# Minibinder substitutions against the N-terminal domain of replication initiator protein A

The binder covers a mixed surface on the N-terminal domain of bacterial replication initiator protein A: an exposed strand edge beside helices bearing aromatic and charged side chains. All structures and outcomes here are computed, so each change in binding is a prediction rather than a measurement.

Target sequence: MTGLDQFSAITLEQMQTSESFFRMPWVLWEDTHYQNLVSDGKTLYGMMKNRLELSAKNGWVDEVGRVYIQFSNAEIQRYFNCSKPKAIKLKNALADYGLIYEVNQYSNADGQVANRIYVGNVMTYDAEKYKQERIERQEKAFQKRQEQHQKTPSKNILPGGQKN

Starting binder: EDEEIIRVIRAVLRRISRRVRRGVSLDDLPRRLYFRDADGDRLVPVPFRRVPDDDDDDYFVIRIPRL

Co-folded model of the target and the binder:
């Protein structure tokens, strides 16, 4: 047993310890349609959207190809450290904004089972505003490139030593 | 552990939402926010960045260090 074997070296796995990434649609803050959705509602939507990857891996897909999740009120209460009425209010807000659709399920063998939650796509209601901003950004980038070319206008590009 | 990660995400999104409500442009937000961990021993950086526009696929990414 060598001294290195007794040394607690940093491993490649430790360096690759996963950093969690949380993706949020920008539109939830930029589109005026969503401006009154409280931040915890936006957070809950992001959590539900994030769970879709697990559901897809597990084959939780209905007959027309829509992926669904399960997300209980108890889970919401635990994650948000909130009352059951608050958890229900958050879920209802998402449904009211068309960001989720919850379906009750029933089994003759087991009675009511856990509900399916379908996660909706975020829609752009201020589409012309975003299109105009994109055009303006592209025009500014073009002007900066033109100004840079004009700052070095007469640099001789003729190959002085080439062909020589 | 999951609950602590969600607590940090909630705090970040609450700060972003408050600044946007006050009229701060999303492009003017800082590239990271700092939160003190549960023990109070260190500031945890939470990077925040806009990913390039692809129609309605604009989003931002929050990197959450392991707590």
């Amino acid at each position: 047993m060598t001294g290195l074997d007794q040394f607690s070296a940093i491993t490649l796995e430790q360096m690759q310890t996963s950093e969690s990434f949380f993706r949020m649609p920008w539109v939830l803050w930029e589109d005026t349609h969503y401006q009154n959705l409280v931040s915890d509602g936006k957070t809950l939507y992001g959590m539900m959207k994030n769970r879709l990857e697990l559901s897809a891996k597990n084959g939780w897909v209905d007959e027309v190809g829509r992926v669904y999740i399960q997300f209980s009120n108890a889970e919401i209460q635990r994650y948000f450290n909130c009352s059951k009425p608050k958890a229900i209010k958050l879920k209802n807000a998402l449904a009211d904004y068309g960001l989720i659709y919850e379906v009750n399920q029933y089994s003759n063998a087991d009675g009511q089972v856990a509900n399916r939650i379908y996660v909706g796509n975020v829609m752009t209601y201020d589409a012309e505003k975003y299109k105009q901003e994109r055009i303006e950004r592209q025009e500014k980038a073009f002007q900066k490139r033109q100004e840079q070319h004009q700052k070095t206008p007469s640099k001789n590009i003729l190959p002085g030593g080439q062909k020589n | 552990e999951d609950e602590e990660i969600i607590r940090v995400i909630r705090a970040v999104l609450r700060r972003i939402s408050r600044r946007v409500r006050r009229g701060v442009s999303l492009d003017d937000l800082p590239r990271r926010l700092y939160f003190r961990d549960a023990d109070g021993d260190r500031l945890v950086p939470v990077p925040f960045r806009r990913v390039p526009d692809d129609d309605d696929d604009d989003y931002f990414v929050i990197r959450i260090p392991r707590l």

The binder's first helix runs from target Tyr79 to Trp29, while its third strand pairs with the backbone of target Ser20, Phe22 and Met24. Each mutant is built on, and compared with, the incumbent, the best design so far.

## E3V/V20T/A38S/Y59E

Binder Glu3 forms a salt bridge with target Arg78, Val20 rests on target Trp29, Tyr59 hydrogen-bonds to target Arg23, and Ala38 has no steady contact. In the prediction, these substitutions appear to improve binding, and the mutant becomes the incumbent.

Glu59 forms salt bridges with target Arg23 and Lys49, while binder Asp2 takes over the bridge to Arg78. Val3 and Thr20 keep their predecessors' packing. An acid facing basic residues plausibly helps, though no substitution is isolated.

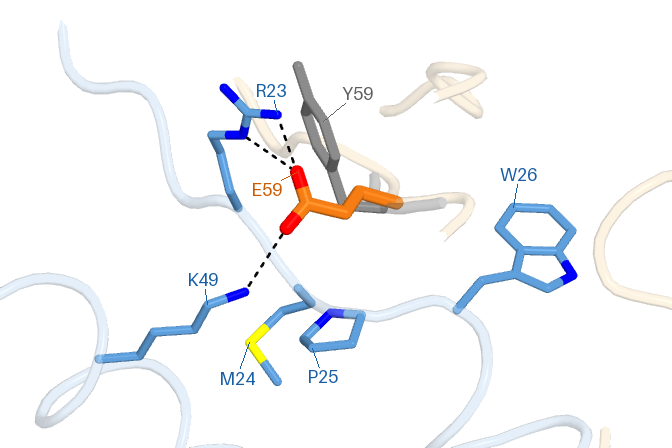
Y59E beside target Arg23, Met24 and Lys49, with the old side chain gray, the new one orange and target residues blue. These views use one predicted model apiece and draw its polar contacts as dashes; the discussion ignores those that don't recur across predictions.

## I6V/I9L/F60E/R66M

Binder Ile6 lies against target Met47 and Tyr79, Ile9 against Phe22, Phe60 against Met24, Trp26 and Trp29, and Arg66 against Ser18. Once these substitutions are made, the predicted interaction is severely undermined.

No reliable binding pose emerges. Placing a carboxylate in the greasy site of Phe60 is a likely cause.

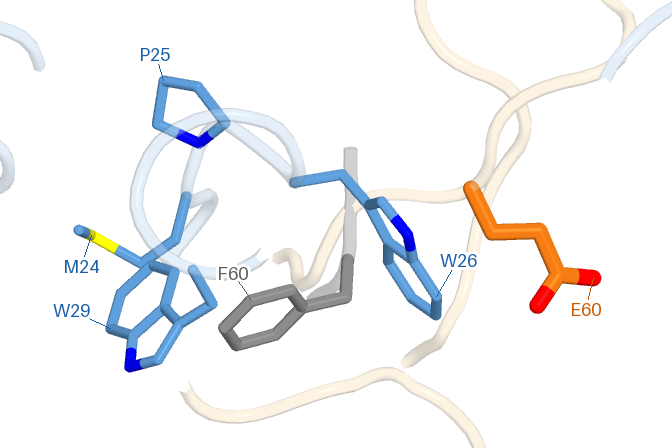
F60E laid onto the incumbent's pose, near target Met24, Trp26 and Trp29.

## I9G/L26F/I62L/R63A

Binder Ile9 and Ile62 meet target Phe22, by side chain and backbone respectively; Leu26 touches target Trp26 and Glu30, and Arg63 pairs with target Glu19. This mutant is expected to bind far more loosely.

Its placement is uncertain. Glycine removes packing and may weaken the helix, while alanine cannot keep the salt bridge.

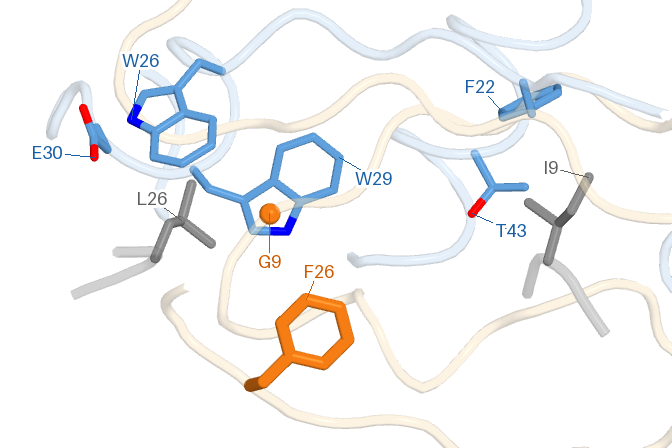
L26F and I9G laid onto the incumbent's pose, with target Phe22, Trp26, Trp29 and Glu30.

## I9Y/R14K/D27G/E59D

Binder Ile9 contacts target Phe22, Arg14 has a backbone hydrogen bond to target Ser39, Asp27 touches target Trp26, and Glu59 bridges target Arg23 and Lys49. The set appears to impair modelled binding sharply.

The complex cannot be modelled with confidence. Tyrosine may be too bulky, and aspartate too short for the same charge pairing.

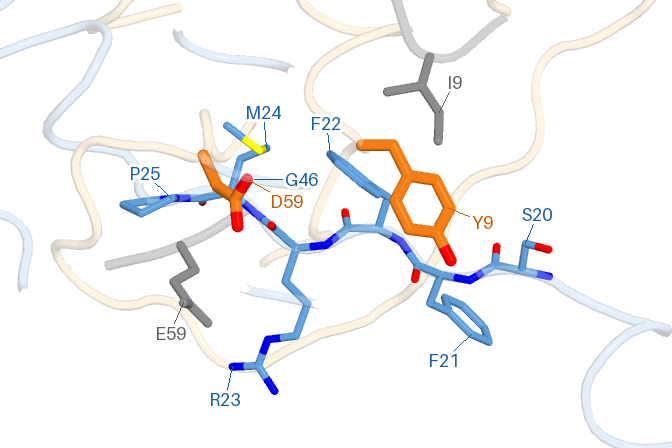
E59D and I9Y laid onto the incumbent's pose, near target Phe22 and Arg23.

## I9Y/R10K/R50Q/R63L

Besides Ile9 on target Phe22, this changes three binder arginines: Arg10 engages target Asp40 and Phe80, Arg50 lies on Trp26, and Arg63 pairs with Glu19. With these substitutions, the computed interaction is greatly weakened.

No dependable pose results. Lysine keeps the charge but lacks arginine's flat, hydrogen-bonding head, and the other replacements lose the charge too; any could contribute.

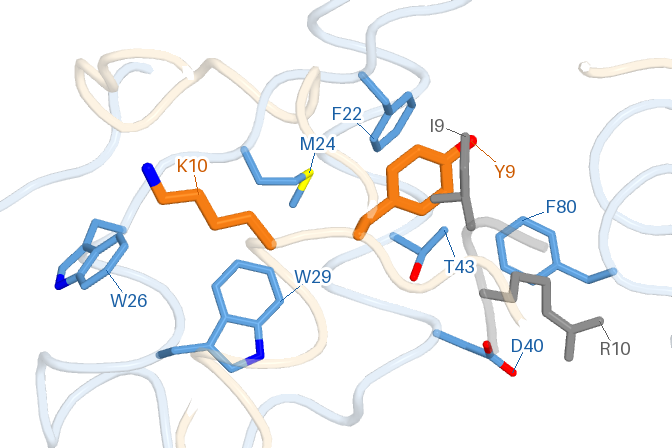
R10K and I9Y laid onto the incumbent's pose, with target Phe22, Asp40, Thr43 and Phe80.

## S17D/F60L

Binder Ser17 hydrogen-bonds to target Trp29, and Phe60 sits against target Met24, Trp26 and Trp29. With both replaced, the binder is predicted to bind more tightly, and this mutant becomes the incumbent.

Asp17 touches target Ser39 and forms a salt bridge with Lys42. Leu60 retains the backbone bond to target Met24 and the packing on Trp29. The new charge pair may explain the gain, and position 60 evidently does not require a ring.

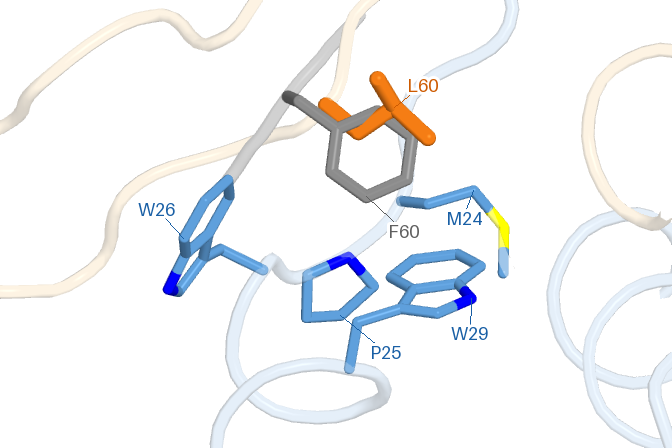
F60L beside target Met24, Trp26 and Trp29.

## L26M/R50L

Binder Leu26 and Arg50 both rest on target Trp26. The pair appears to impair predicted binding and is dropped.

Met26 reaches target Trp26, Trp29 and Glu30, but Leu50 makes no steady contact. Binder Ile64 also loses its backbone bond to target Ser20. Arginine can lay its charged head over an aromatic ring, and losing that may outweigh methionine's wider reach.

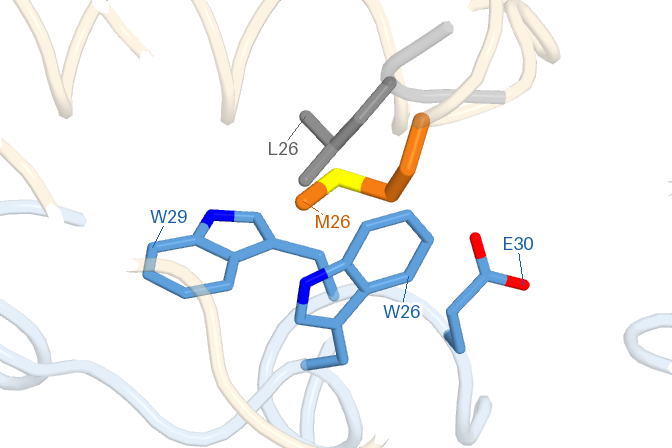
L26M near target Trp26, Trp29 and Glu30, with the old binder laid onto the new pose.

## I16A/D17S/E59P/L60F

Binder Ile16 and Leu60 touch target Trp29, while Asp17 and Glu59 pair with target Lys42 and Arg23. Once these are replaced, the modelled interaction is badly undermined.

There is no trustworthy pose. Ser17 and Phe60 both belonged to an earlier incumbent, so suspicion falls on the others: alanine offers little packing, and proline disrupts strand geometry.

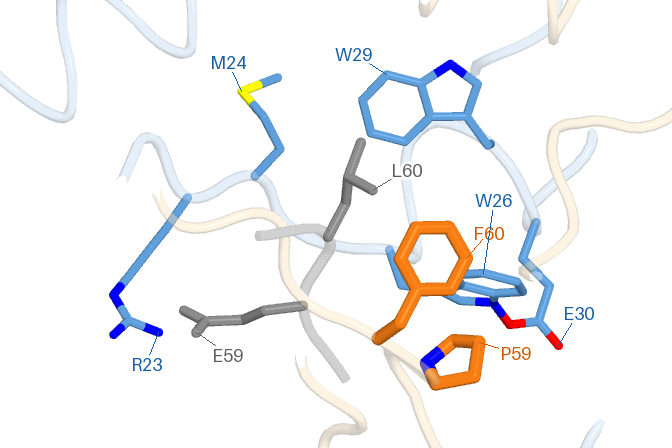
L60F and E59P laid onto the incumbent's pose, near target Arg23, Met24, Trp26 and Trp29.

## E1M/L33A

Neither binder Glu1 nor Leu33 has a steady target contact. The mutant is expected to bind about as before, so the incumbent stays.

The backbone of Met1 hydrogen-bonds to target Tyr79, but binder Asp2 loses its hold on that residue and on target Arg78. These changes may roughly cancel.

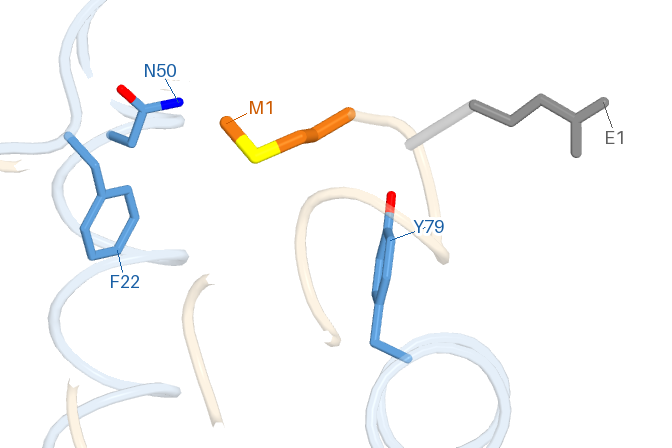
E1M near target Phe22, Asn50 and Tyr79, with the old binder laid onto the new pose.

## D2E/L13Q/D58L/R66T

Binder Asp2 engages target Arg78 and Tyr79, Leu13 contacts Trp29 and Thr43, Asp58 lies on Trp26 with a backbone hydrogen bond, and Arg66 touches Ser18. These substitutions appear to impair computed binding severely.

The binder finds no convincing placement. A polar glutamine in the hydrophobic contact at position 13 is one plausible cause.

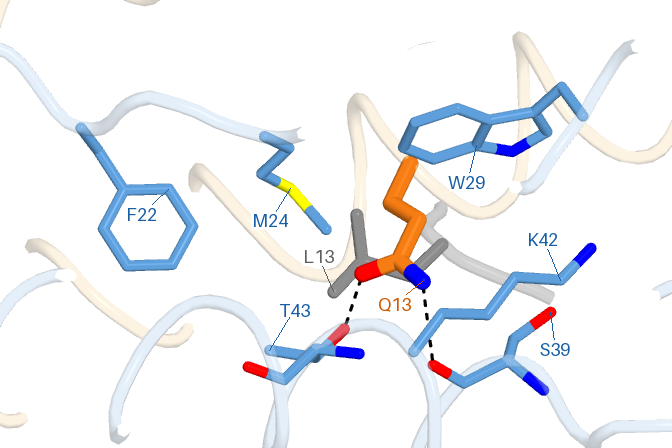
L13Q among target Met24, Trp29, Ser39 and Thr43.

## R21Y/L60I/I62N/R66M

Binder Arg21 hydrogen-bonds to the backbone of target Gln35, Leu60 and Ile62 pair with target Met24 and Phe22, and Arg66 touches target Ser18. With these changes, the predicted interaction is much weaker.

The pose is unresolved. Asparagine is polar and favors strands less than isoleucine does, which could loosen the pairing.

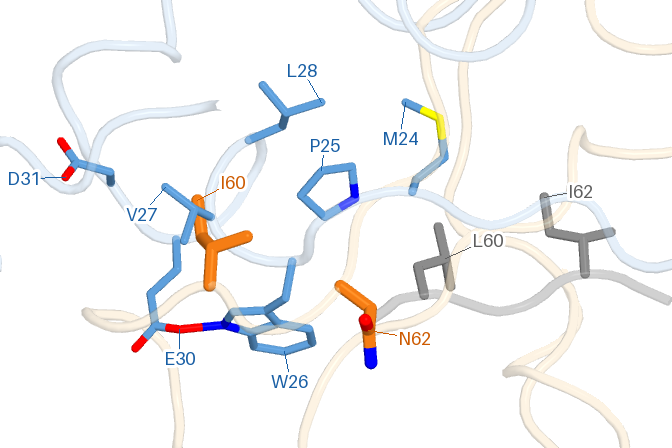
L60I and I62N laid onto the incumbent's pose, with target Met24, Pro25 and Trp26.

## I9Q/E59Q/L60V/R66E

Binder Ile9, Glu59, Leu60 and Arg66 contact target Phe22, Arg23, Trp29 and Ser18, respectively. This mutant is predicted to bind far more loosely.

No pose is well supported. It makes a hydrophobic contact polar, neutralizes a salt-bridge partner and shortens a packing residue, and these effects cannot be separated.

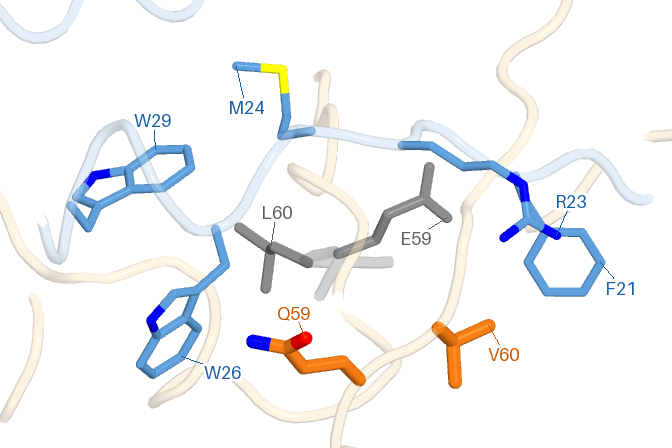
L60V and E59Q laid onto the incumbent's pose, near target Arg23, Met24 and Trp29.

## E59D/L60E

Binder Glu59 pairs with target Arg23, and Leu60 leans on target Trp29. The two substitutions appear to impair modelled binding drastically.

Again the placement is uncertain. Burying a charge at position 60 seems the larger problem, though aspartate at 59 has also appeared only in much weaker predictions.

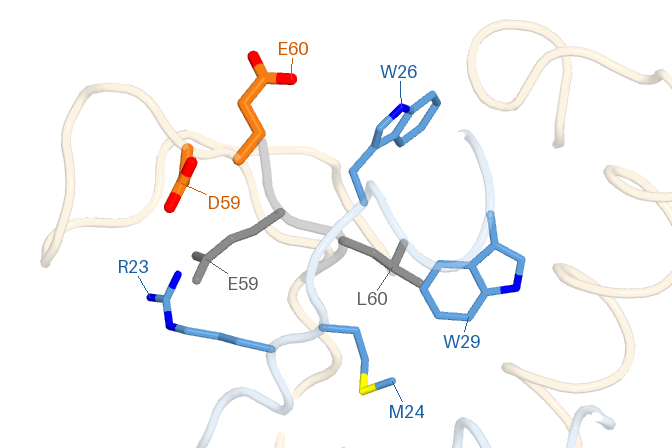
L60E and E59D laid onto the incumbent's pose, with target Arg23, Met24, Trp26 and Trp29.

## R21E/R50Q

Binder Arg21 bonds to the backbone of target Gln35, and Arg50 covers target Trp26. Once both are replaced, the computed interaction is greatly undermined.

Glu21 has no steady contact, and Gln50 only grazes the tryptophan. Glutamate cannot donate arginine's hydrogen bond, and glutamine has less reach, so both losses probably matter.

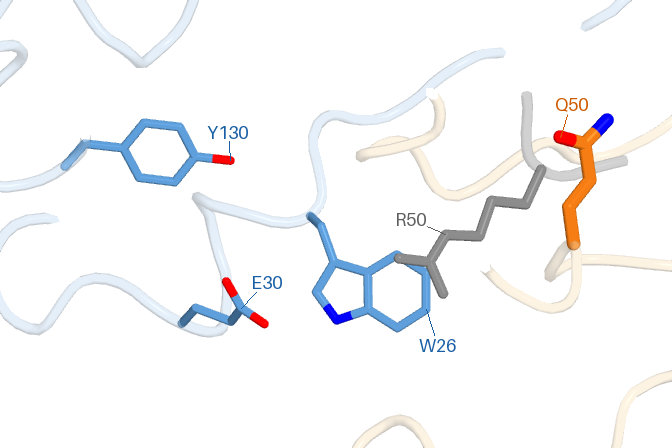
R50Q near target Trp26, Glu30 and Tyr130.

## V24E/L26M

Binder Val24 has no steady contact, while Leu26 touches target Trp26. With these substitutions, the binder is expected to bind more tightly, making this the incumbent.

Met26 keeps that contact, and binder Ile16 and Thr20 now join it on the tryptophan; Glu24 makes no steady contact. Flexible methionine may let the helix settle closer. The result also points to R50L as the liability in L26M/R50L.

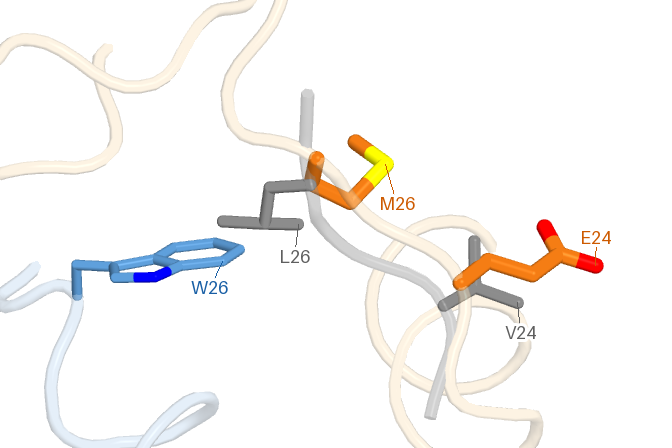
L26M and V24E beside target Trp26.

## S25D/V46R

Binder Ser25 and Val46 both lack steady target contacts. The pair appears to impair predicted binding and is not kept.

Neither new residue engages the target, but the pose shifts. Binder Met26 gains contacts, while Thr20 and Arg50 leave target Trp26 and Arg50 loses a salt bridge to target Glu30. The effect is presumably indirect, through the binder's own structure.

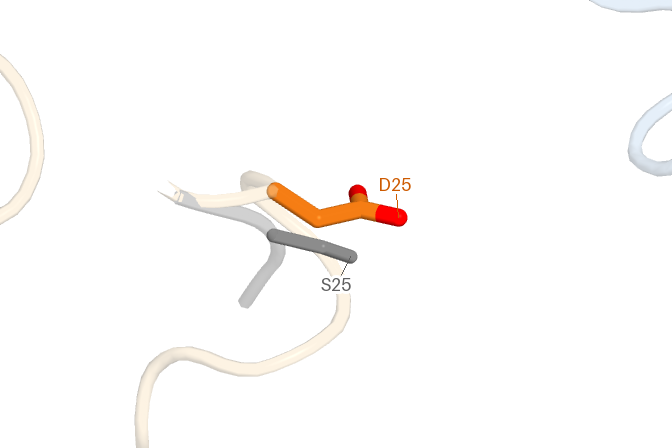
S25D with the old binder laid onto the new pose and no target residue close enough to draw.

## L13V/I16V/R32V/F48Y

Binder Leu13 touches target Trp29 and Thr43, and Ile16 touches target Trp26 and Trp29; Arg32 and Phe48 have no steady contacts. Once these substitutions are made, the predicted interaction is strengthened, and the mutant becomes the incumbent.

Val13 contacts target Trp29 and Ser39, Val16 retains both tryptophans, and Val32 and Tyr48 stay off the interface. Hydrogen bonds to target Ser39 and Phe80 disappear, so the contacts do not explain the gain. Valine may stabilize the binder's first strand.

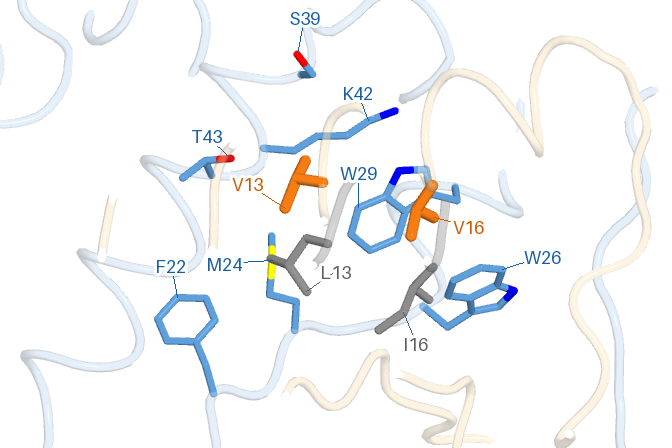
L13V and I16V among target Trp26, Trp29, Ser39 and Thr43.

## The resulting design

The best design overall carries E3V/L13V/I16V/S17D/V20T/V24E/L26M/R32V/A38S/F48Y/Y59E/F60L. It has a confidently modelled interface and is predicted to bind far better than the start.

Final binder: EDVEIIRVIRAVVRRVDRRTRRGESMDDLPRVLYFRDSDGDRLVPVPYRRVPDDDDDDELVIRIPRL

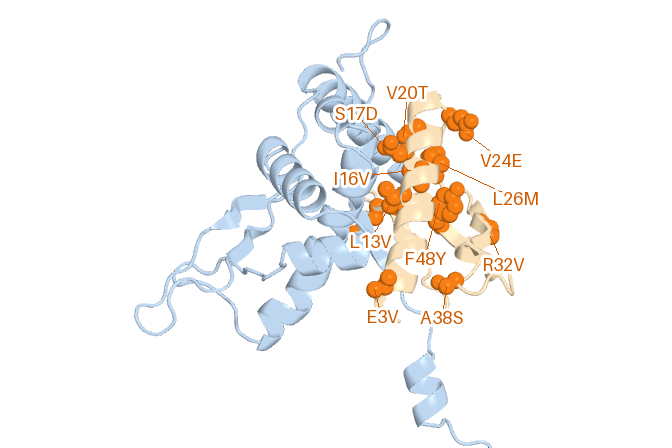
The final complex, with the target pale blue, the binder pale orange and side chains that differ from the start as orange spheres.

## What the target wants

The predictions favor a binder that pairs a strand with the target's exposed edge and covers target Trp26 and Trp29. Binder positions 58, 60, 62 and 64 supply the backbone hydrogen bonds. Leucine or phenylalanine suits 60, and modest hydrophobic side chains suit 13 and 16, with Thr20, Met26 and Arg50 completing the cover. Isoleucines at 9 and 62 lie on target Phe22, and Ile6 on target Met47 and Tyr79.

Around this core, the predictions favor complementary charges: binder Asp2, Asp17 and Glu59 opposite target Arg78, Lys42 and Arg23, and binder Arg10, Arg50 and Arg63 opposite target Asp40, Glu30 and Glu19.

They disfavor polar or charged side chains at binder positions 9, 13, 60 and 62, proline in the pairing strand, and loss of Arg50, perhaps also of Arg21. Every mutant changes several residues, so these preferences are inferred from combinations.